The target is a type II toxin-antitoxin system VapC family toxin from Ignavibacteria bacterium.

Target sequence: MQNILLDTHALLWFDQEPERFSPRVKKALCRKSATIFVSPVSLYELQRKLEIGKLPQAARLLENIDRRMVDYDFRFLPITARHAIVAARLDWDHRDPFDRLLVAQATEENCTIVSADQRFSQAGIHVMW

Starting binder: QTAAEIALEDIRSLDESGELEGSSASDVFSRSRFKGMLINNEKKKSKSEEEAKEKVKEILEELAKKYPAVADFI

The predicted pose of the binder on its target:
């Protein structure tokens, strides 16, 4: 059984450009034994980008997010108080608080992150792309 | 990469690893995520989501001729 956490761009790719995933990532995301998580952090980031006129393509995903989660069999991974504290304490020189929260969630919930951002691998978690 | 190419690549890979022996594809892959990925790829070329879904059904029907284990995705 594998827990997978999608980063913000991976969520958007699944919804709109799934051909951008490597064959290995596509198979991993399709495994019945996998649990696919989405963080509320990613929804906040997408909504903010939409609000400032970036990523207009995110509008359809956000408008239908609850239905899409059901359709894709994705689950939200709640952000806990412990995740916030762990994110702040990470021995990682990357300062982006959203990325630090994703790493904290992945660490505490034993997830592999799907992301093209190679800096996640420096945080001591499993990353695939 | 077309939805048909994606579906073939993934199912061929399962077949080559022996994972389809004695089981259906839905025992190994999530129906929701596998079909969702194909539909989302096909939607880029389709007039509607319903058209994309119908095209994916046709792709899976054709694939099931070679890989009977795929039939319960249809």
């Amino acid at each position: 059984m594998q827990n997978i956490l999608l980063d913000t761009h991976a969520l958007l790719w699944f919804d709109q450009e799934p051909e951008r995933f490597s064959p290995r990532v596509k198979k991993a995301l399709c495994r019945k034994s996998a649990t696919i998580f989405v963080s509320p952090v990613s929804l906040y980031e997408l909504q903010r980008k939409l609000e400032i006129g970036k990523l207009p393509q995110a509008a359809r995903l956000l408008e239908n997010i609850d239905r899409r989660m059901v359709d894709y069999d994705f689950r939200f991974l709640p952000i806990t108080a412990r995740h916030a504290i762990v994110a702040a304490r990470l021995d990682w020189d990357h300062r982006d608080p959203f990325d630090r929260l994703l790493v904290a969630q992945a660490t505490e919930e034993n997830c592999t992150i799907v992301s093209a951002d190679q800096r996640f691998s420096q945080a001591g978690i499993h990353v695939m792309w | 990469q077309t939805a048909a190419e994606i579906a073939l690549e993934d199912i061929r890979s399962l077949d080559e690893s022996g994972e389809l022996e004695g089981s259906s594809a839905s025992d190994v892959f999530s129906r929701s995520r596998f079909k969702g990925m194909l539909i989302n790829n096909e939607k880029k070329k389709s007039k509607s989501e319903e058209e994309a879904k119908e095209k994916v059904k046709e792709i899976l029907e054709e694939l099931a001729k070679k890989y009977p284990a795929v039939a319960d995705f249809i």

All structures and binding effects described here are computed predictions, not laboratory measurements.

## S26Y, D27W and S32H

The binder's Ser26 makes a backbone hydrogen bond to target Lys32, while its Asp27 and Ser32 only graze the target. Does it bind better with S26Y, D27W and S32H?

No, it is predicted to bind far worse, with no reliable placement on the target. The bulky rings may be hard to accommodate, but their effects can't be separated.

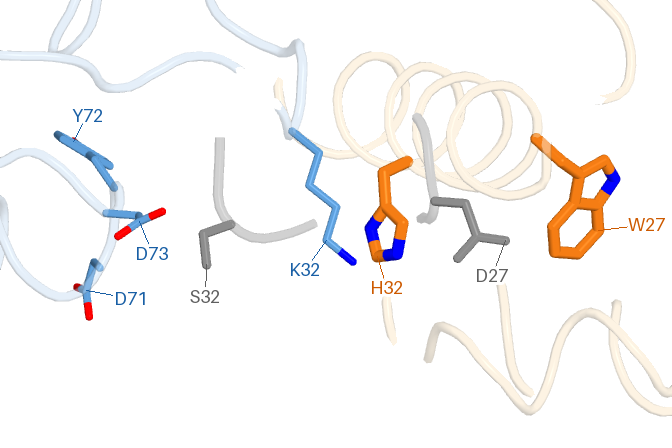
S32H and D27W overlaid on the earlier pose near target Lys32, Asp71, Tyr72 and Asp73, with old side chains gray, new ones orange and target residues blue. Only one of the repeated predictions is pictured each time, with dashes for its possible hydrogen bonds; some don't hold up in repeat predictions, and the text doesn't count them.

## V28D, F29M and N40M

Binder Val28 pairs backbones with target Lys32, Phe29 rests on target Lys27, Cys30 and Arg31, and Asn40 hydrogen-bonds to target Phe14 and Tyr72. Do V28D, F29M and N40M hurt or help?

They hurt predicted binding badly, leaving no dependable pose. Methionine can't reproduce asparagine's hydrogen bonds, which is one possible cause.

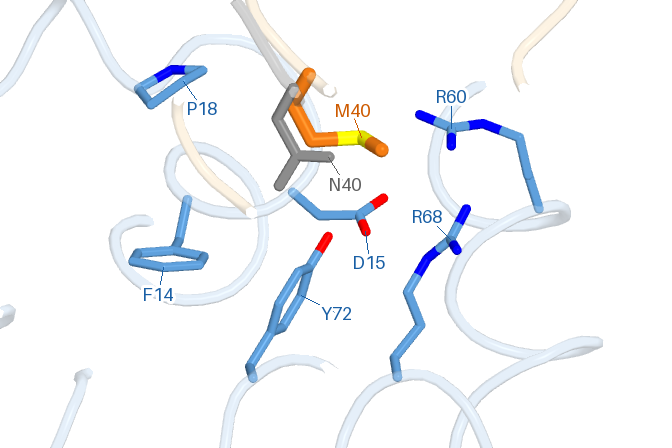
N40M beside target Phe14, Asp15, Pro18 and Tyr72.

## G36S, M37L and N41V

In the binder's second helix, Gly36 has no lasting contact, Met37 covers a patch including target Phe14, Pro18 and Lys26, and Asn41 hydrogen-bonds to target Glu19. Would you expect G36S, M37L and N41V to loosen the hold?

No, the modelled hold tightens greatly, and this candidate becomes the parent sequence. Ser36 meets target Phe14 and Tyr72 and hydrogen-bonds to the Asp71 backbone. Leu37 keeps the Phe14, Pro18 and Lys26 contacts, Val41 sits on Pro18, and binder Ile6 now reaches target Glu19 and Lys26. Compact side chains seem to suit this largely nonpolar patch, though the credit belongs to the set.

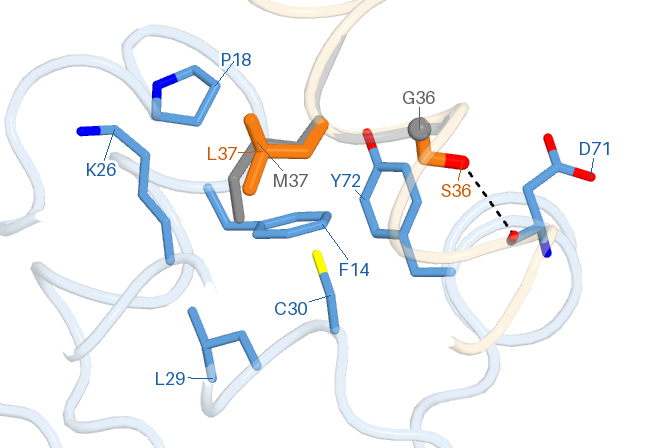
M37L and G36S with target Phe14, Pro18, Lys26, Asp71 and Tyr72.

## L14K

Leu14, in the binder's first helix, just brushes target Arg31. Would L14K tighten or loosen the grip?

It loosens the predicted grip sharply. Lys14 puts a positive charge near Arg31, and binder Gln1, Ile6 and Ser13 each lose a contact. Repulsion probably nudges the helix away.

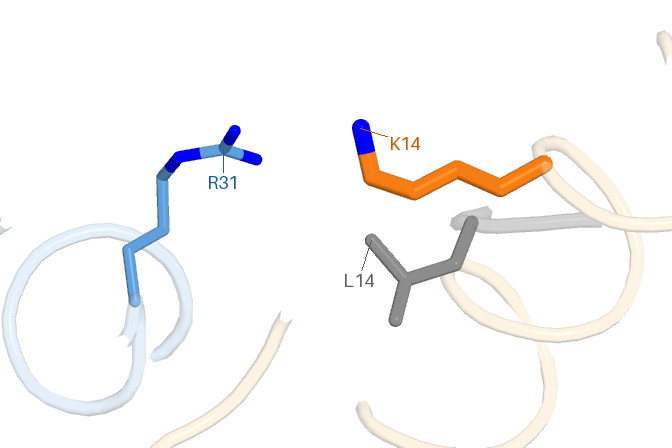
L14K next to target Arg31.

## E9I, R33E and K44N

Binder Glu9 leans on target Pro23, and Lys44 forms a salt bridge with target Glu19. Binder Arg33 pairs with target Asp73, hydrogen-bonds to the backbone of Leu29, Arg31, Ala34 and Asp73, and lies against Ile36, Tyr72 and Phe74. Is the binder worse after E9I, R33E and K44N?

Yes, it is computed to bind much worse, and no trustworthy pose emerges. Removing the positive partners of the target's acids may contribute.

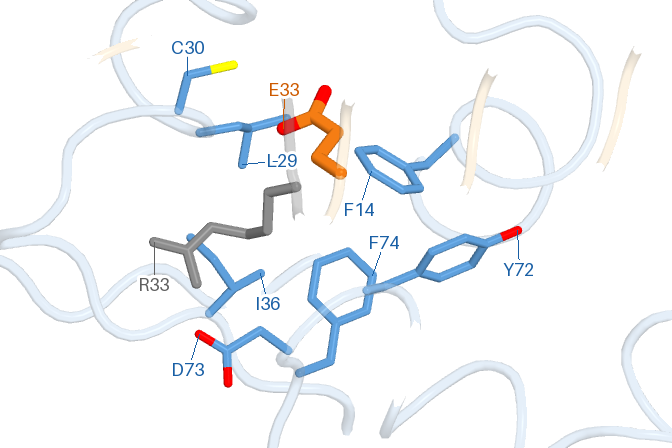
R33E among target Leu29, Ile36, Tyr72, Asp73 and Phe74.

## S17A

Binder Ser17 makes no consistent target contact. Would S17A give a stronger or a weaker candidate?

Neither, it seems: predicted binding is equivalent, and the parent sequence stays. Ala17 also makes no steady contact, which likely explains the indifference.

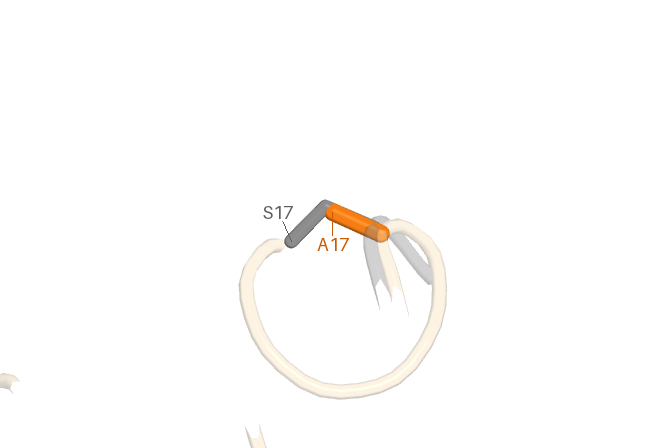
S17A, with no target residue close enough to draw.

## S30Q, R33W and K44E

Binder Ser30 pairs backbones with target Cys30, Arg33 fills the pocket by target Asp73, and Lys44 bridges to target Glu19. Does the binder bind better with S30Q, R33W and K44E?

No, the prediction is far worse, without a credible pose. Tryptophan may fit the pocket poorly, or Glu44 may repel the target's Glu19.

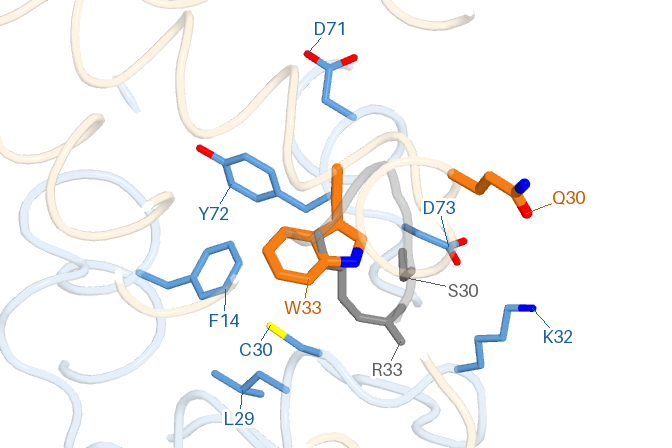
R33W and S30Q near target Leu29, Cys30, Lys32 and Asp73.

## E9A, F34I and K44E

Binder Glu9, Phe34 and Lys44 touch target Pro23, Cys30 and Glu19, respectively. Do E9A, F34I and K44E hurt or help?

They hurt considerably in the model. Ala9 loses Pro23, Ile34 keeps Cys30, and Glu44 switches to target Arg60, while binder Ile6 leaves target Glu19. The new salt bridge apparently doesn't cover the losses.

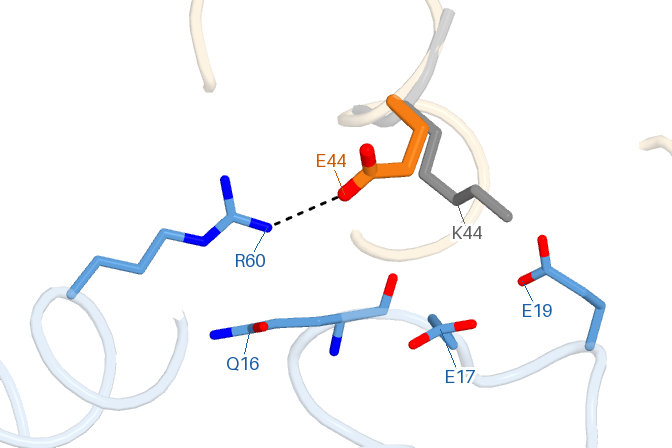
K44E with target Gln16, Glu17, Glu19 and Arg60.

## R33N

Binder Arg33 ties together the target's Asp73 and the surrounding backbone. Would you expect R33N alone to loosen the hold?

Yes, the predicted hold loosens greatly. Asn33 manages only a hydrogen bond to the target's Tyr72 backbone. It is probably too short to rebuild arginine's network and too polar to compensate through packing.

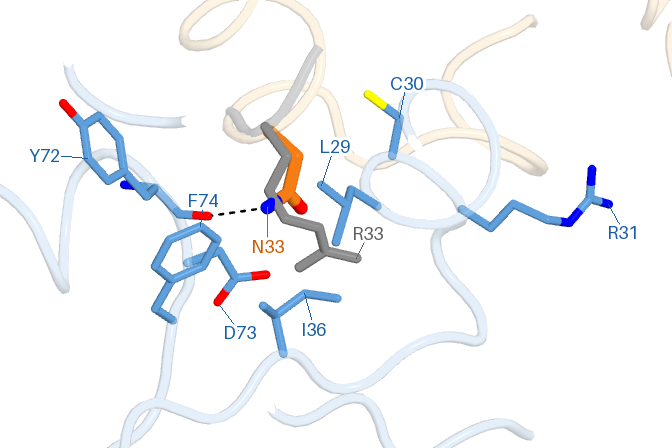
R33N amid target Leu29, Arg31, Tyr72 and Asp73.

## L14Y, V28Q and L37Y

Binder Leu14 skims target Arg31, Val28 pairs with the target's Lys32 backbone, and Leu37 covers target Phe14, Pro18 and Lys26. Would L14Y, V28Q and L37Y tighten or loosen the grip?

They loosen it, the model suggests. Tyr14 hardly engages, Gln28 adds packing against Lys32, and Tyr37 adds a hydrogen bond to the Pro18 backbone. New salt bridges form elsewhere, but binder Gln1 and Ile6 lose their contacts, perhaps because the larger rings displace that end of the binder.

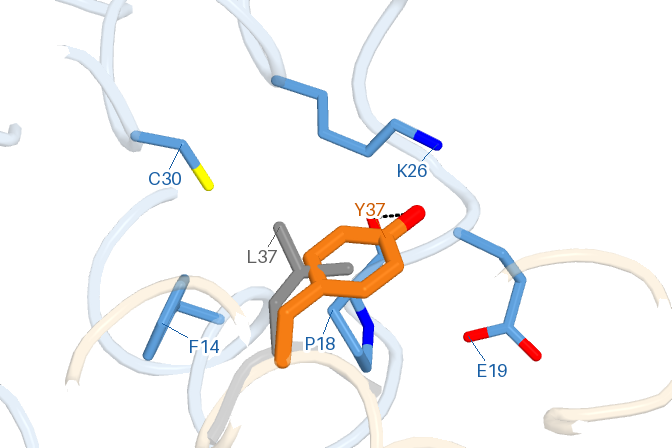
L37Y against target Phe14, Pro18, Glu19 and Lys26.

## E19K, S32N and L37F

Binder Glu19 forms a salt bridge with target Arg31, Ser32 lightly touches target Asp71 through Asp73, and Leu37 sits on the Phe14 patch. Is the binder worse after E19K, S32N and L37F?

Yes, predicted binding is weaker. Asn32 hydrogen-bonds to the target's Val70 backbone and Phe37 keeps leucine's partners, but Lys19 brings like charge to Arg31. Binder Gln1, Ile6 and Ser13 lose contacts, as with L14K, so repulsion is a plausible contributor.

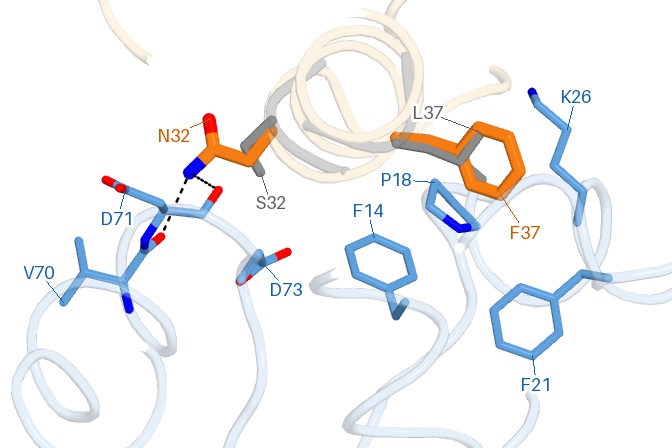
L37F and S32N with target Phe14, Pro18, Lys26, Val70 and Asp71.

## D10L

Binder Asp10 makes only glancing contact with target Lys26 and Lys27. Would D10L give a stronger or a weaker candidate?

Stronger, by the prediction, and it becomes the parent sequence. Leu10 nestles against both lysines, and binder Ser13 gains packing with Lys27. An acid might look like the natural partner, but lysine has a long hydrocarbon stem, which leucine seems to exploit.

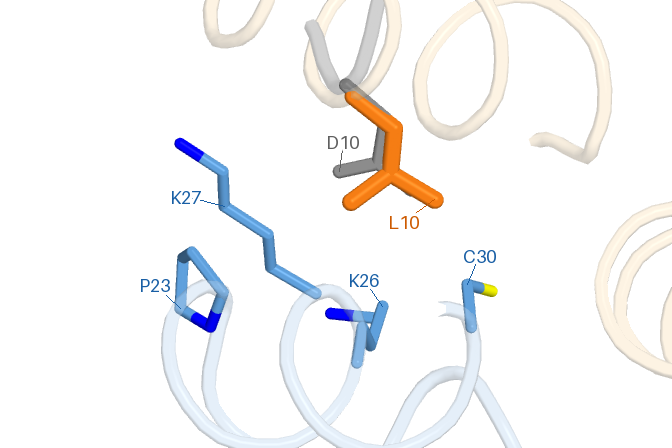
D10L beside target Pro23, Lys26, Lys27 and Cys30.

## R33E

Binder Arg33 still bonds to target Asp73 and the nearby backbone. Does the binder bind better with R33E alone?

No, it is predicted to bind worse. Glu33 touches target Leu29 but gives up the hydrogen bonds and sits near Asp73, which likely repels it. A salt bridge appears between binder Glu9 and target Lys26.

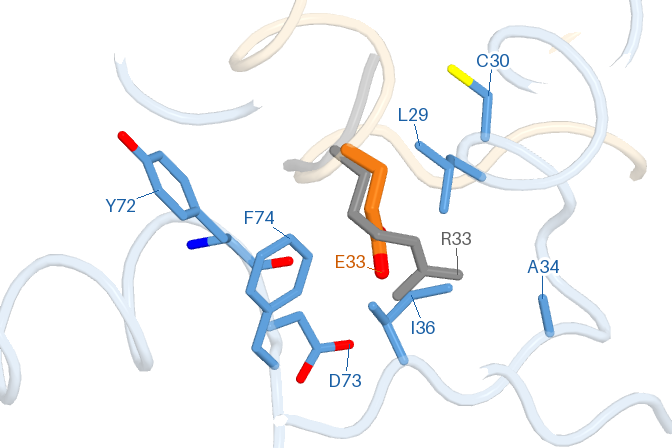
R33E near target Leu29, Ala34, Ile36 and Asp73.

## L14I

Binder Leu14 lies at the fringe of target Lys27 and Arg31. Does L14I hurt or help?

Neither, in the model, and it isn't kept. Ile14 touches both just as lightly, though binder Ser13 loses its hydrogen bond to Lys27. A similar, uncharged side chain seems acceptable here.

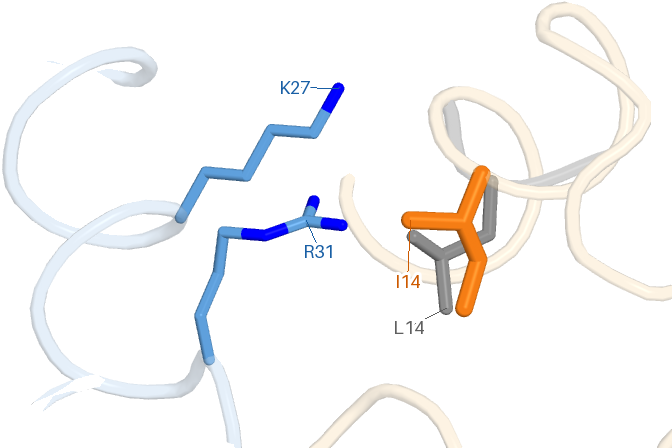
L14I alongside target Lys27 and Arg31.

## E19F, F29M and F34M

Binder Glu19 pairs with target Arg31, Phe29 spans target Lys27, Cys30 and Arg31, and Phe34 touches Cys30. Would you expect E19F, F29M and F34M to loosen the hold?

Yes, the computed hold loosens. Phe19 only grazes Arg31, and each methionine touches just Cys30. The lost salt bridge and the loss of Phe29's broad ring could both matter.

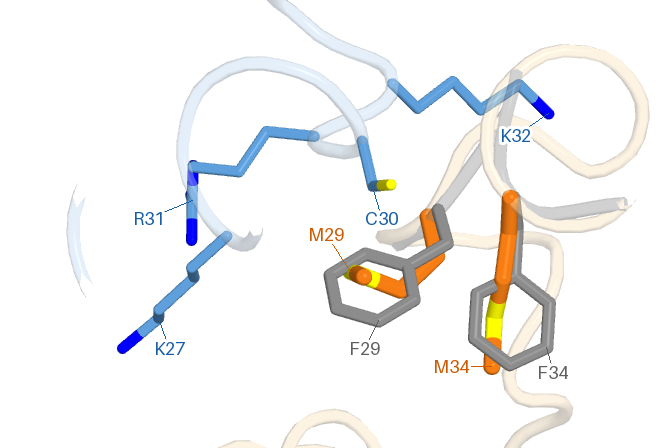
F29M and F34M with target Lys27, Cys30, Arg31 and Lys32.

## R33N alongside Leu10

The parent sequence now carries Leu10, with Arg33 still in the pocket by target Asp73. Would R33N tighten or loosen this grip?

It again loosens the predicted grip sharply. Asn33 hydrogen-bonds to the target's Leu29 backbone and touches Tyr72, while binder Ser26, Phe29 and Ser36 lose contacts. A short polar group seems to leave the pocket underfilled, though the contacts don't clearly explain why it fares worse than glutamate.

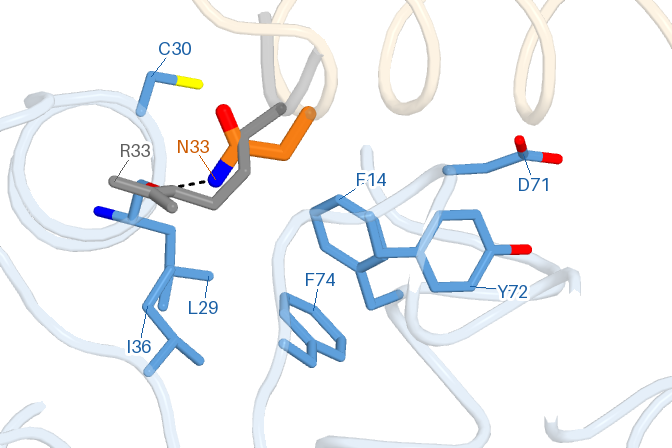
R33N among target Phe14, Leu29, Cys30 and Tyr72.

## R33V

Besides its polar bonds, binder Arg33 presses against target Ile36 and Phe74. Is the binder worse after R33V?

No, it is predicted to bind about the same, and the parent sequence stays. Val33 has none of arginine's polar bonds but fits against target Phe14, Leu29, Cys30 and Ile36. Hydrophobic packing can apparently stand in for the network.

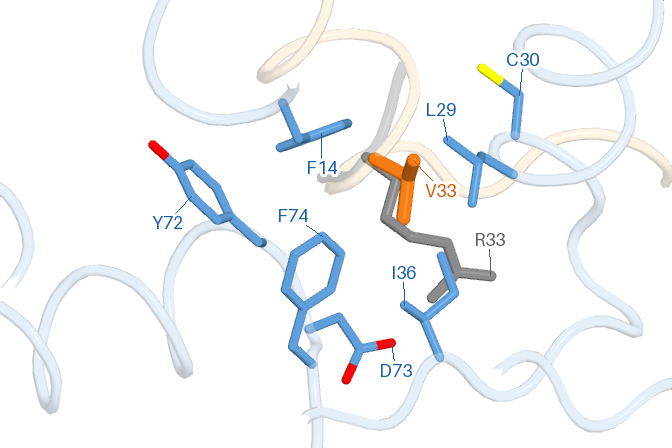
R33V with target Phe14, Leu29, Cys30 and Ile36.

## What this target wants

The best design carries D10L, G36S, M37L and N41V, and is predicted to bind far better than the starting binder.

Final sequence: QTAAEIALELIRSLDESGELEGSSASDVFSRSRFKSLLINVEKKKSKSEEEAKEKVKEILEELAKKYPAVADFI

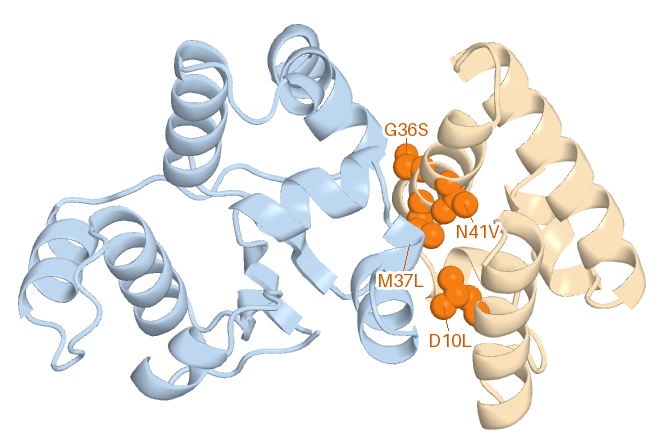
The final complex, with the target pale blue, the binder pale orange and side chains that differ from the start as orange spheres.

The predictions favor a well-filled pocket at binder position 33, using either arginine to bond with target Asp73 and the backbone or valine to pack on the nonpolar walls. They favor compact Ser36, Leu37 and Val41, tested as a set, over the target's Phe14, Pro18 and Tyr72, and leucine at position 10 against target Lys26 and Lys27.

The best model also retains backbone bonds from binder Ser26, Val28 and Ser30, packing by Phe29 and Phe34, and Asn40's hydrogen bonds. Salt bridges join binder Glu19 to target Arg31 and binder Lys44 to target Glu19. These positions changed only in combinations, so their individual worth is uncertain.

The predictions argue against asparagine or glutamate at binder position 33, positive charge near target Arg31 and, more tentatively, aromatic rings at binder position 37.